The starting design is a 70-residue helical minibinder that sits against a cell wall hydrolase from Herbiconiux daphne, using its first helix and the loop that precedes it.

Target sequence: MPVSVDTLYTAVTVYKEARGEPRQCQVLVAEVVRNRMDNKGMTAGEVVKERGQFSWVPLLRGKSISSEYDRLKIRTRNGDKEMLNQAVDIAQDVLDPEYDTGNNLFYFHSRRGHKYDVKCGNLYFSYRHK

Starting binder sequence: QPISLEAFLFLRERGQGLRVFRRHGTAEELAAFDRLYERAARNPTPEILRDFLRRVEARVAVILERAARQ

Folding the sequences together gives this model.
Amino acid sequence: MPVSVDTLYTAVTVYKEARGEPRQCQVLVAEVVRNRMDNKGMTAGEVVKERGQFSWVPLLRGKSISSEYDRLKIRTRNGDKEMLNQAVDIAQDVLDPEYDTGNNLFYFHSRRGHKYDVKCGNLYFSYRHK
Amino acid sequence: QPISLEAFLFLRERGQGLRVFRRHGTAEELAAFDRLYERAARNPTPEILRDFLRRVEARVAVILERAARQ
């Protein structure tokens, strides 16, 4: 089966936001996307495209996510290809309808000194709060 | 107040770990997960939590590899 648009949005987010981080931290990034999907009733693509959420998304300049994924496949070095493939595997798992993230993480950032609830690698994650 | 990564992952494993064991694991594998979880929960020092997470990760990897071959 071809990789879905939602899987591609999630995978490219993981790759761009966490490719240098431990695998478990890459999983947490994907889980933030899934938790937002479930909370907001949105697709992964809609979550990723929300204004101001991911700085890489405006750089698409209207190109499709499939086109960006193809570009990444062609232009990345072999080691980075492995990270891209890992991001796809993580995204496919996390987007499985039966996947349970087991947490309420809703935000992440890389800014030291800012508030967070859980640190993983160089990423700072926060729960959803009212 | 931030929690440690180990504590966070320990609490998460009830959701995520049980899914793998319930869907793909044997009854013996599920029972082993429950025993590991209870043991760690009784004395959740950082060392015990890290050991729990390592053991669960290893068991999940075995279960998923077996499921992928089927």
């Amino acid at each position: 089966m071809p990789v879905s648009v939602d899987t591609l949005y999630t995978a490219v987010t993981v790759y761009k936001e966490a490719r240098g981080e431990p695998r478990q931290c890459q999983v947490l990034v994907a889980e933030v996307v899934r938790n937002r999907m479930d909370n907001k009733g949105m697709t992964a693509g809609e979550v990723v495209k929300e204004r101001g959420q991911f700085s890489w998304v405006p750089l698409l300049r209207g190109k499709s996510i499939s086109s960006e994924y193809d570009r990444l496949k062609i232009r990345t070095r072999n080691g980075d290809k492995e990270m891209l493939n890992q991001a796809v595997d993580i995204a496919q798992d996390v987007l499985d309808p039966e996947y349970d993230t087991g947490n309420n993480l809703f935000y992440f950032h890389s800014r030291r000194g800012h508030k967070y609830d859980v640190k993983c690698g160089n990423l700072y994650f926060s729960y959803r709060h009212k | 107040q931030p929690i440690s990564l180990e504590a966070f992952l320990f609490l998460r494993e009830r959701g995520q770990g049980l899914r793998v064991f319930r869907r793909h694991g044997t009854a013996e594998e599920l029972a082993a997960f429950d025993r590991l979880y209870e043991r760690a929960a009784r004395n959740p020092t950082p060392e015990i939590l890290r050991d729990f997470l390592r053991r669960v990760e290893a068991r999940v990897a075995v279960i998923l590899e077996r499921a992928a071959r089927q």

In the binder's opening loop, Pro2 rests on target Tyr116, and Ile3 forms a backbone-to-backbone hydrogen bond with target Asp117. On helix 1, Leu5 meets target Cys120, while Phe8 nestles among target Leu28, Asn103, Leu105, Val118 and Tyr127. Further along, Arg12 forms a salt bridge with target Glu31 and lies against target Gly102, Gln16 hydrogen-bonds to target Tyr99, and Arg23 pairs with target Glu98. Residues not marked as the target's belong to the binder. Every structure and binding outcome here comes from prediction, not measurement.

In the first step, Glu6Pro, Leu53Gln and Leu64Lys leave the binder's predicted hold on the target looser. None of the original residues has a steady target contact, and the variant cannot be placed reliably, so contacts do not explain the loss. A proline in helix 1 or the removal of leucines from helix 3 may disturb the fold. The starting design remains the current lead.

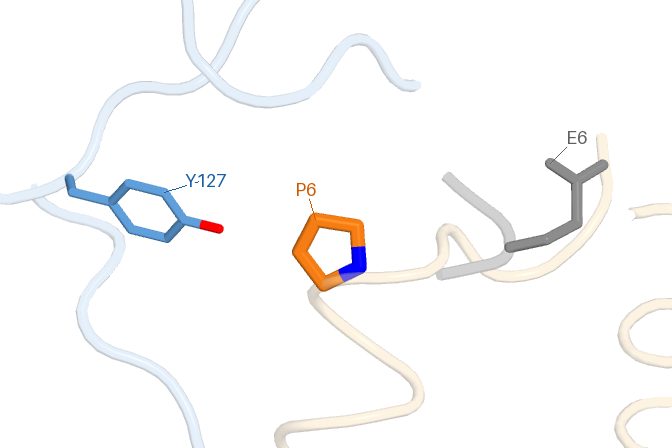
Glu6Pro near target Tyr127, overlaid on the earlier pose, with the old side chain gray, the new one orange and target residues blue. These views use one predicted model apiece and draw its polar contacts as dashes; a bond that most other predictions lack is treated as absent in the text.

Together, Ile3Phe, Phe8Leu and Arg23Ala push predicted binding downward, and the current lead stands. No dependable binding position emerges. Leucine may fill the largely hydrophobic site around target Leu28 and Val118 less fully than the Phe8 ring, and alanine cannot keep the Arg23 salt bridge to target Glu98. Ile3 bonds through its backbone, which phenylalanine could in principle also do.

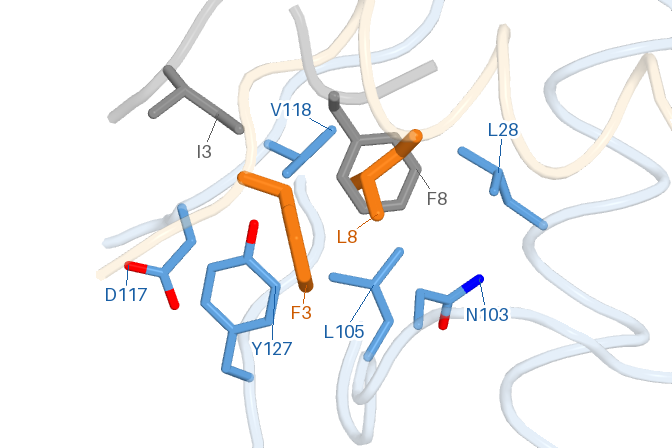
Phe8Leu and Ile3Phe with target Leu28, Asn103, Leu105, Asp117, Val118 and Tyr127.

What Pro2Ala, Arg12Gln and Arg19Ala do is reduce predicted binding, so they are dropped. The variant's placement is uncertain, but neutral glutamine cannot reproduce the charge pairing of Arg12 with target Glu31. Pro2 packing on target Tyr116 may also be missed, whereas Arg19 only grazes the target's Glu98 to Asp100 loop.

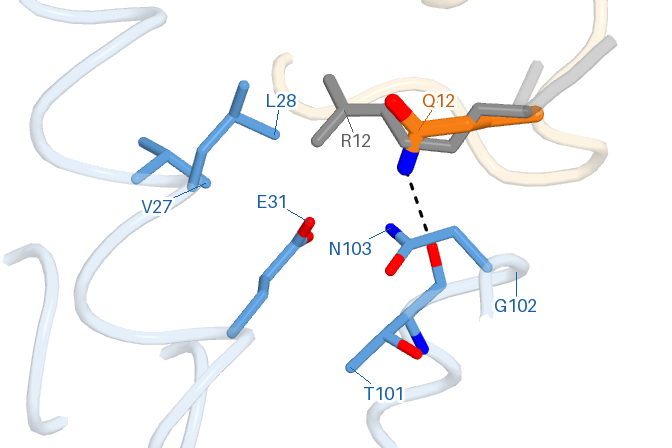
Arg12Gln among target Val27, Leu28, Glu31, Thr101, Gly102 and Asn103.

The computed outcome of Gly15Lys, Thr45Glu and Val60Ala is a more stable complex. Gly15 in helix 1 has no steady partner, but lysine reaches target Gly102, where the lack of a side chain may let it lie close to the backbone. Loop position 45 and helix 3 position 60 make no lasting contact before or after. The new packing is a plausible cause, though not an isolated one, and all three mutations enter the current lead.

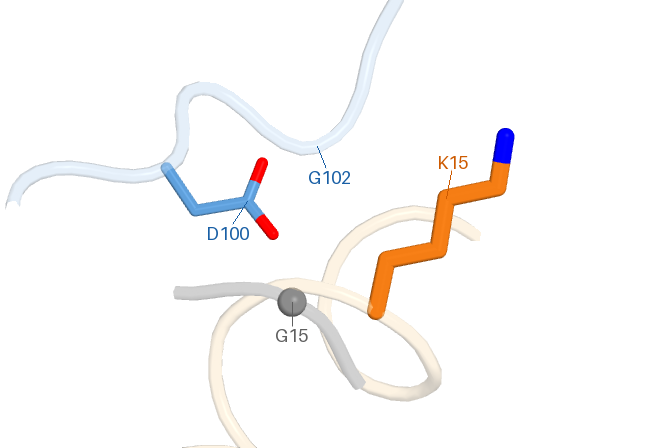
Gly15Lys beside target Asp100 and Gly102.

Introducing Lys15Gly, Gly17Pro and Leu30Ile is predicted to lower binding sharply, and none is kept. The reversion removes the side chain that meets target Gly102, while positions 17 and 30 have no steady contact to lose. This variant finds no clear position although the starting design does with Gly15, which suggests further damage, perhaps from proline bending helix 1.

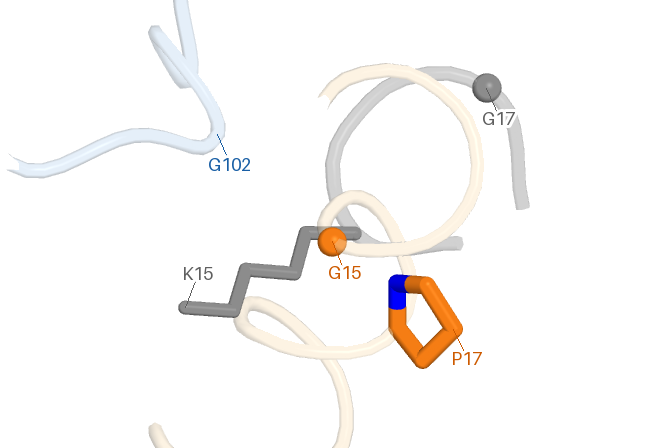
Lys15Gly and Gly17Pro with target Gly102.

The Pro2Arg, Lys15Arg and Ala41Leu variant performs far worse than the current lead in prediction and is set aside. Its binding geometry is unresolved. Arginine preserves the charge at position 15 but brings a broader tip toward target Gly102, and at position 2 it replaces the rigid ring lying on target Tyr116. Either could matter, as could an indirect effect from position 41 in helix 2.

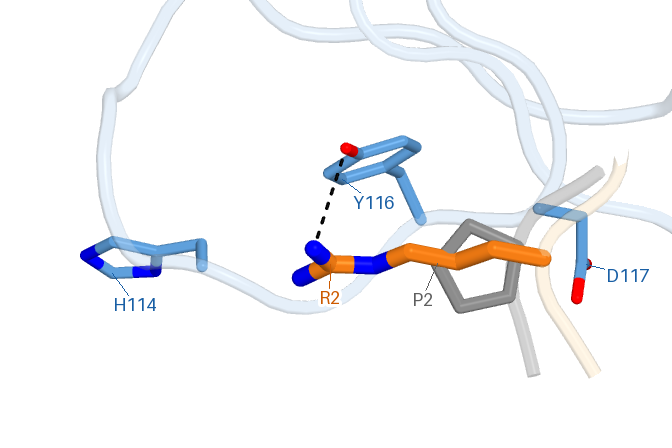
Pro2Arg near target His114, Tyr116 and Asp117.

Pro2Gln, Glu45Thr and Pro46Glu leave the modelled hold much looser, so the current lead is unchanged. Of the replaced residues, only Pro2 steadily touches the target, at Tyr116, and the variant has no trustworthy placement. Because proline restricts the backbone, losing both may loosen the opening loop and the beginning of helix 3.

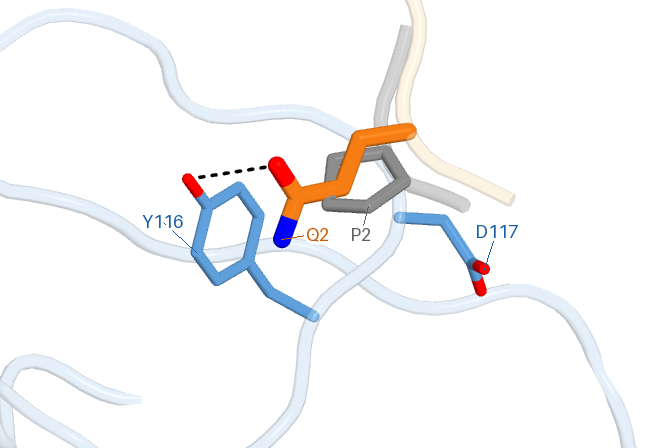
Pro2Gln beside target Tyr116 and Asp117.

Leu5Phe, Arg12Phe and Lys15Asn push predicted binding steeply downward and are discarded. All three alter the contact face of helix 1, and the new contacts cannot be assigned. Phenylalanine at position 12 offers target Glu31 no countercharge, the ring at position 5 may crowd target Cys120, and asparagine may fall short of target Gly102.

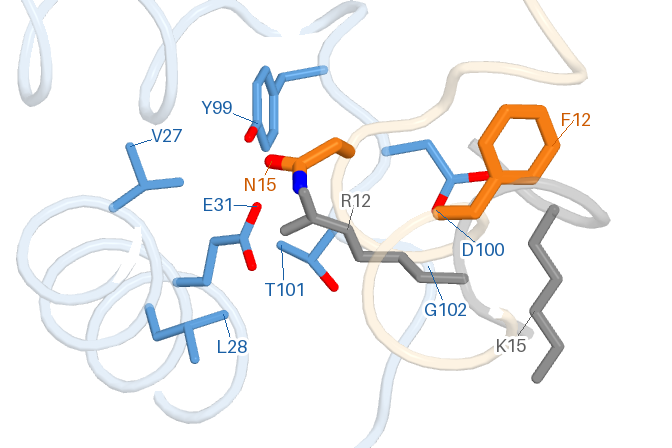
Arg12Phe and Lys15Asn overlaid on the earlier pose, near target Val27, Leu28, Glu31 and Tyr99 through Gly102.

What Ala32Glu, Ala41Lys and Leu53Gln do is boost predicted binding, and this variant becomes the current lead. The two helix 2 positions remain without steady contacts, while Gln53 now brushes target Gln24. Elsewhere, Arg19 settles against target Asp100 and Gln16 loses its hydrogen bond to target Tyr99. The gain may reflect a small adjustment of helix 1 along this target loop, but no single mutation can be credited.

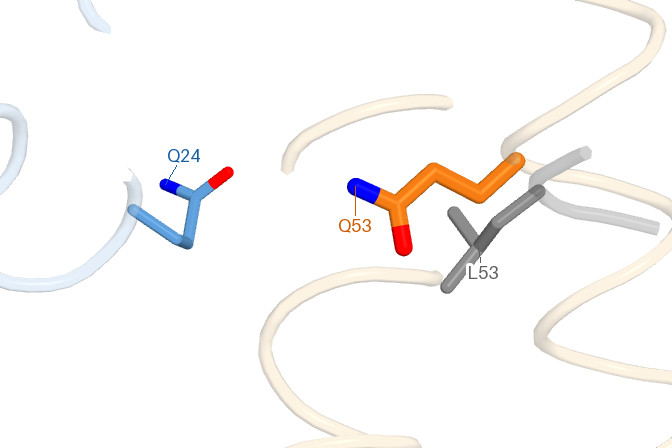
Leu53Gln beside target Gln24.

For Arg12Met, Arg19His and Arg23Gln, the computed outcome is a greatly destabilized complex, and they are not retained. In the current lead these arginines meet target Glu31, Asp100 and Glu98, respectively. The variant cannot be positioned with confidence, but its largely neutral replacements probably strip away the charge complementarity between helix 1 and this acidic surface.

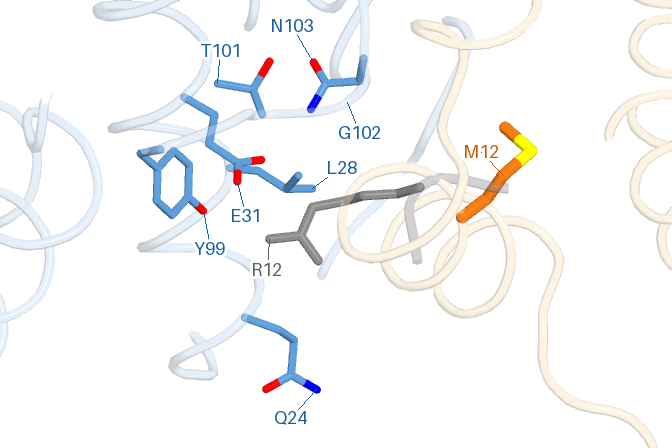
Arg12Met with target residues including Leu28, Glu31, Thr101 and Gly102.

Introducing Leu5Thr, Gln16Tyr and Arg19Glu is expected to lower binding greatly, so the current lead stays. There, Gln16 hydrogen-bonds to the backbone of target Asp100 and Thr101, a geometry that bulky tyrosine is unlikely to copy. Glu19 would face the like charge of target Asp100, and threonine offers target Cys120 less hydrophobic surface. With no reliable model of the bound variant, these remain inferences.

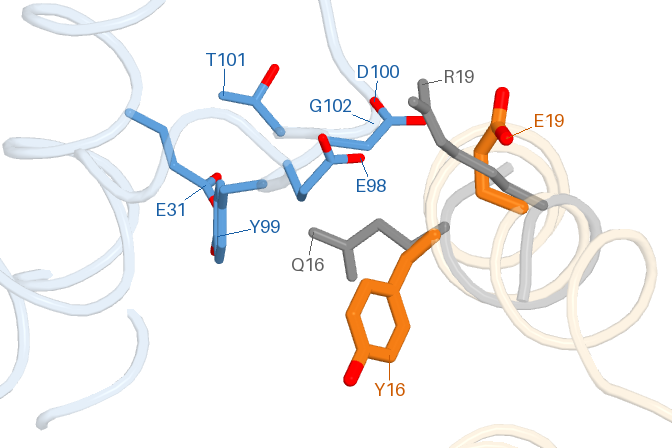
Gln16Tyr and Arg19Glu overlaid on the earlier pose, with target Glu31 and Glu98 through Gly102.

The Ile3Asn, Arg12Tyr and Arg19His variant is predicted to perform far worse than the current lead and is dropped. It adopts no convincing bound arrangement. Removing the arginines facing target Glu31 and Asp100 again accompanies a large loss, this time with Arg23 present. Asparagine might also unsettle the backbone pairing with target Asp117.

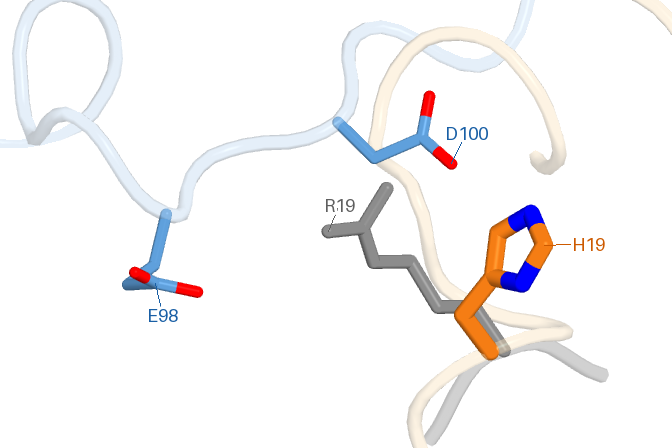
Arg19His overlaid on the earlier pose, beside target Glu98 and Asp100.

Pro2Asp, Lys15His and Gln53Tyr leave the predicted hold far looser and are not carried forward. The original residues touch target Tyr116, Gly102 and, faintly, Gln24, while the locations of their replacements are uncertain. Adding aspartate and removing lysine both make the binder more negative, which may suit this acidic site poorly.

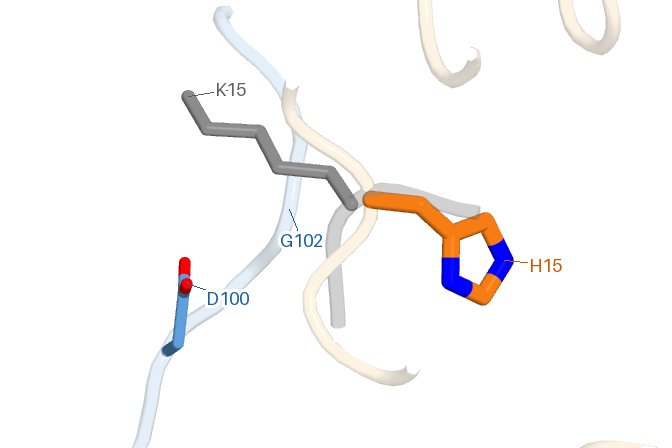
Lys15His overlaid on the earlier pose, near target Asp100 and Gly102.

Phe8Ile, Leu9Tyr and Gln53Leu push computed binding far downward, leaving the current lead in place. No clear binding mode is found. Isoleucine, branched close to the backbone, probably cannot span target Leu28, Asn103, Leu105 and Val118 as Phe8 does. Tyrosine may be too large where Leu9 meets target Gln24, and the reversion at position 53 removes a polar neighbor of that same residue.

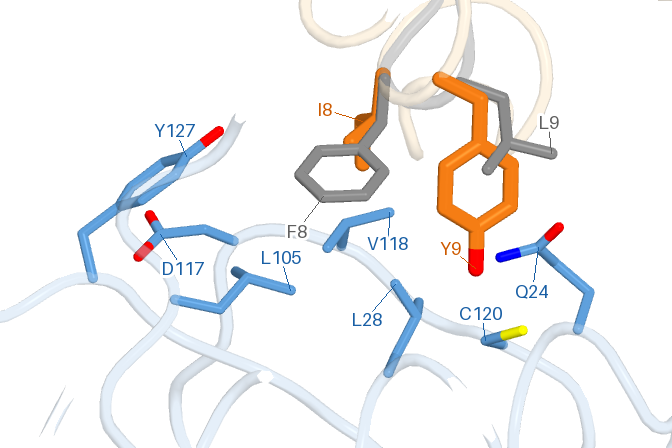
Phe8Ile and Leu9Tyr overlaid on the earlier pose, with target residues including Gln24, Leu28, Leu105, Val118 and Tyr127.

What Glu13Ala, Asp34Asn and Ala61Arg do is boost modelled binding, and all three join the current lead. These positions, in helices 1, 2 and 3 respectively, have no steady target contact before or after, so contacts do not account for the gain. Each mutation makes the binder's net charge more positive, which may improve longer-range attraction to the acidic patch.

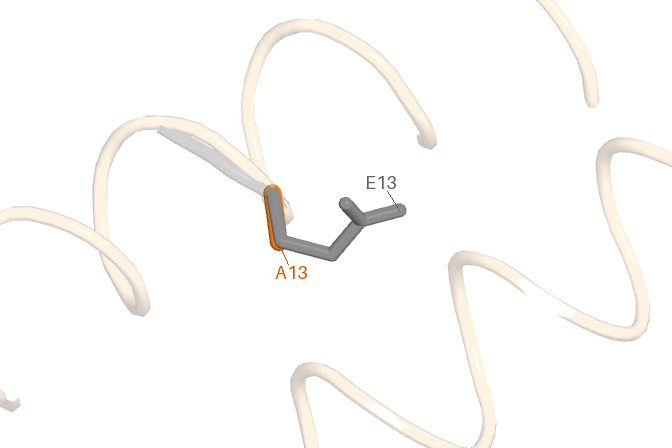
Glu13Ala, with no target residue close enough to be drawn.

The predicted outcome of Glu6Pro, Arg14Tyr and Ala27Pro is a complex of about the same stability, and the current lead is retained. None of these positions engages the target in either form, although Ile3 gains packing against target Val118. Since Glu6Pro is tolerated here and Leu53Gln is already in the current lead, suspicion for the first step's loss shifts toward Leu64Lys, though the backgrounds differ.

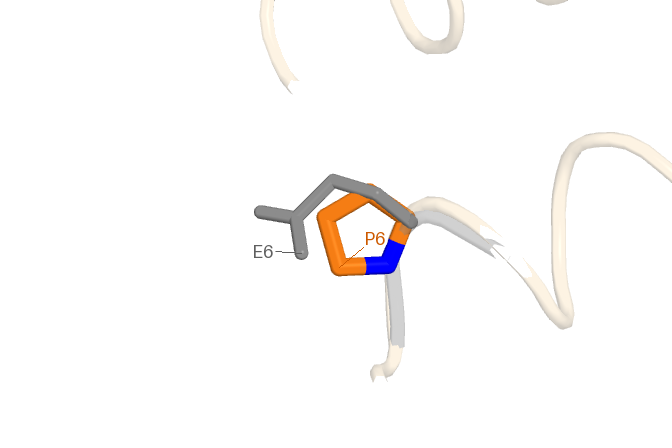
Glu6Pro, with no target residue within drawing distance.

Introducing Pro2Arg, Phe8Val and Gln16Asp lowers predicted binding severely, and the set is rejected. The variant's contacts cannot be established. Valine likely leaves much of the Phe8 site empty, while aspartate lacks the reach and hydrogen-bond donor of Gln16 and brings negative charge toward target Asp100. The proline that rests on target Tyr116 is also gone.

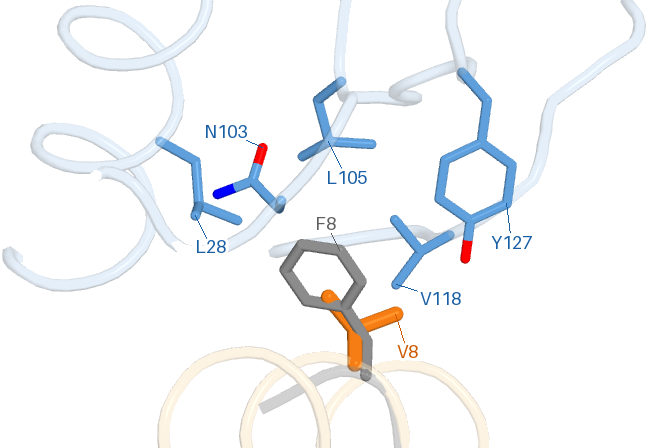
Phe8Val overlaid on the earlier pose, among target Leu28, Asn103, Leu105, Val118 and Tyr127.

The Lys15Tyr, Gln16Asn and Arg19Lys variant performs far worse than the current lead by computation and is not adopted. Here the new contacts can be read, and Tyr15 still lies against target Gly102. The shorter Asn16 keeps a hydrogen bond to the backbone of target Asp100 but loses both the bond and the packing to target Thr101. Whereas Arg19 bridges to target Glu98 and rests on target Asp100, Lys19 forms its salt bridge with the latter instead. Leu9 also parts from target Gln24. Side-chain reach and shape thus appear to matter even when the chemistry is similar.

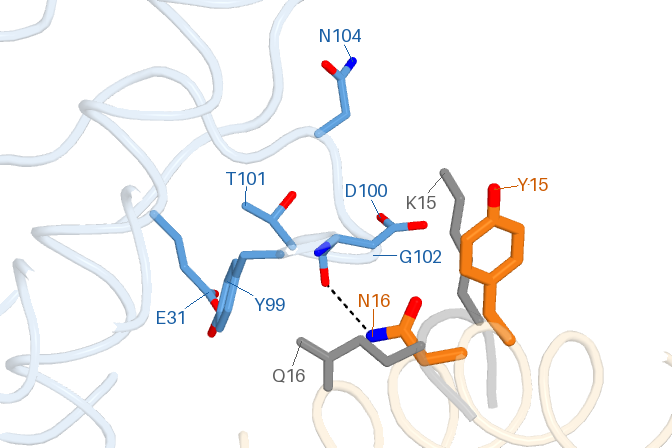
Gln16Asn and Lys15Tyr with target Glu31, Tyr99 through Gly102, and Asn104.

Pro2Arg, Ser4Ala and Lys15Leu leave the expected hold much looser and are not kept. The bound position is poorly defined. Ser4 only skims target Val118, but serine just before a helix often caps it, which alanine cannot do. Losing the Pro2 ring at target Tyr116 or the Lys15 charge near target Gly102 may also contribute.

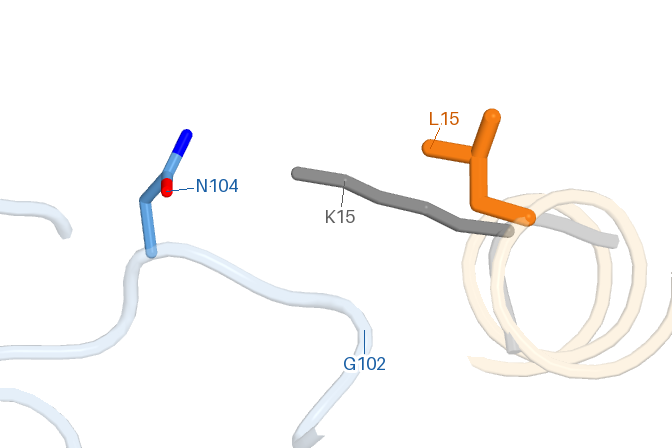
Lys15Leu overlaid on the earlier pose, beside target Gly102 and Asn104.

The best design overall carries Glu13Ala, Gly15Lys, Ala32Glu, Asp34Asn, Ala41Lys, Thr45Glu, Leu53Gln, Val60Ala and Ala61Arg. It is predicted to bind far better than the starting design, through a confidently modelled interface.

Final binder sequence: QPISLEAFLFLRARKQGLRVFRRHGTAEELAEFNRLYERAKRNPEPEILRDFQRRVEARARVILERAARQ

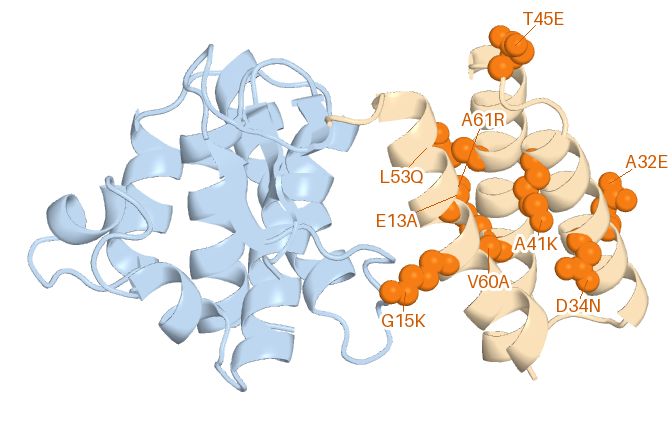
The final complex, with the target pale blue, the binder pale orange and side chains that differ from the start as orange spheres.

For this target, the predictions favor a helix with a hydrophobic beginning and a positively charged continuation. The first part places an aromatic Phe8 among target Leu28, Asn103, Leu105, Val118 and Tyr127, flanked by Leu5 on target Cys120 and Leu9 on target Gln24. Ahead of it, Pro2 rests on target Tyr116 and the Ile3 backbone pairs with target Asp117. The second part uses long polar side chains: Arg12 for target Glu31, Lys15 against target Gly102, Gln16 for the backbone of target Asp100 and Thr101, and Arg19 and Arg23 for target Glu98.

The predictions disfavor variants with a smaller aliphatic residue at position 8, a replacement for Pro2 or Lys15, a shorter or bulkier residue at position 16, or neutral or acidic residues in place of the interface arginines. Because every step combines mutations, these preferences are inferred from recurring patterns. Each predicted gain leaves the established contact residues in place and changes positions not yet engaged, so the favored course is to preserve this face and explore added reach, polarity or positive charge around it.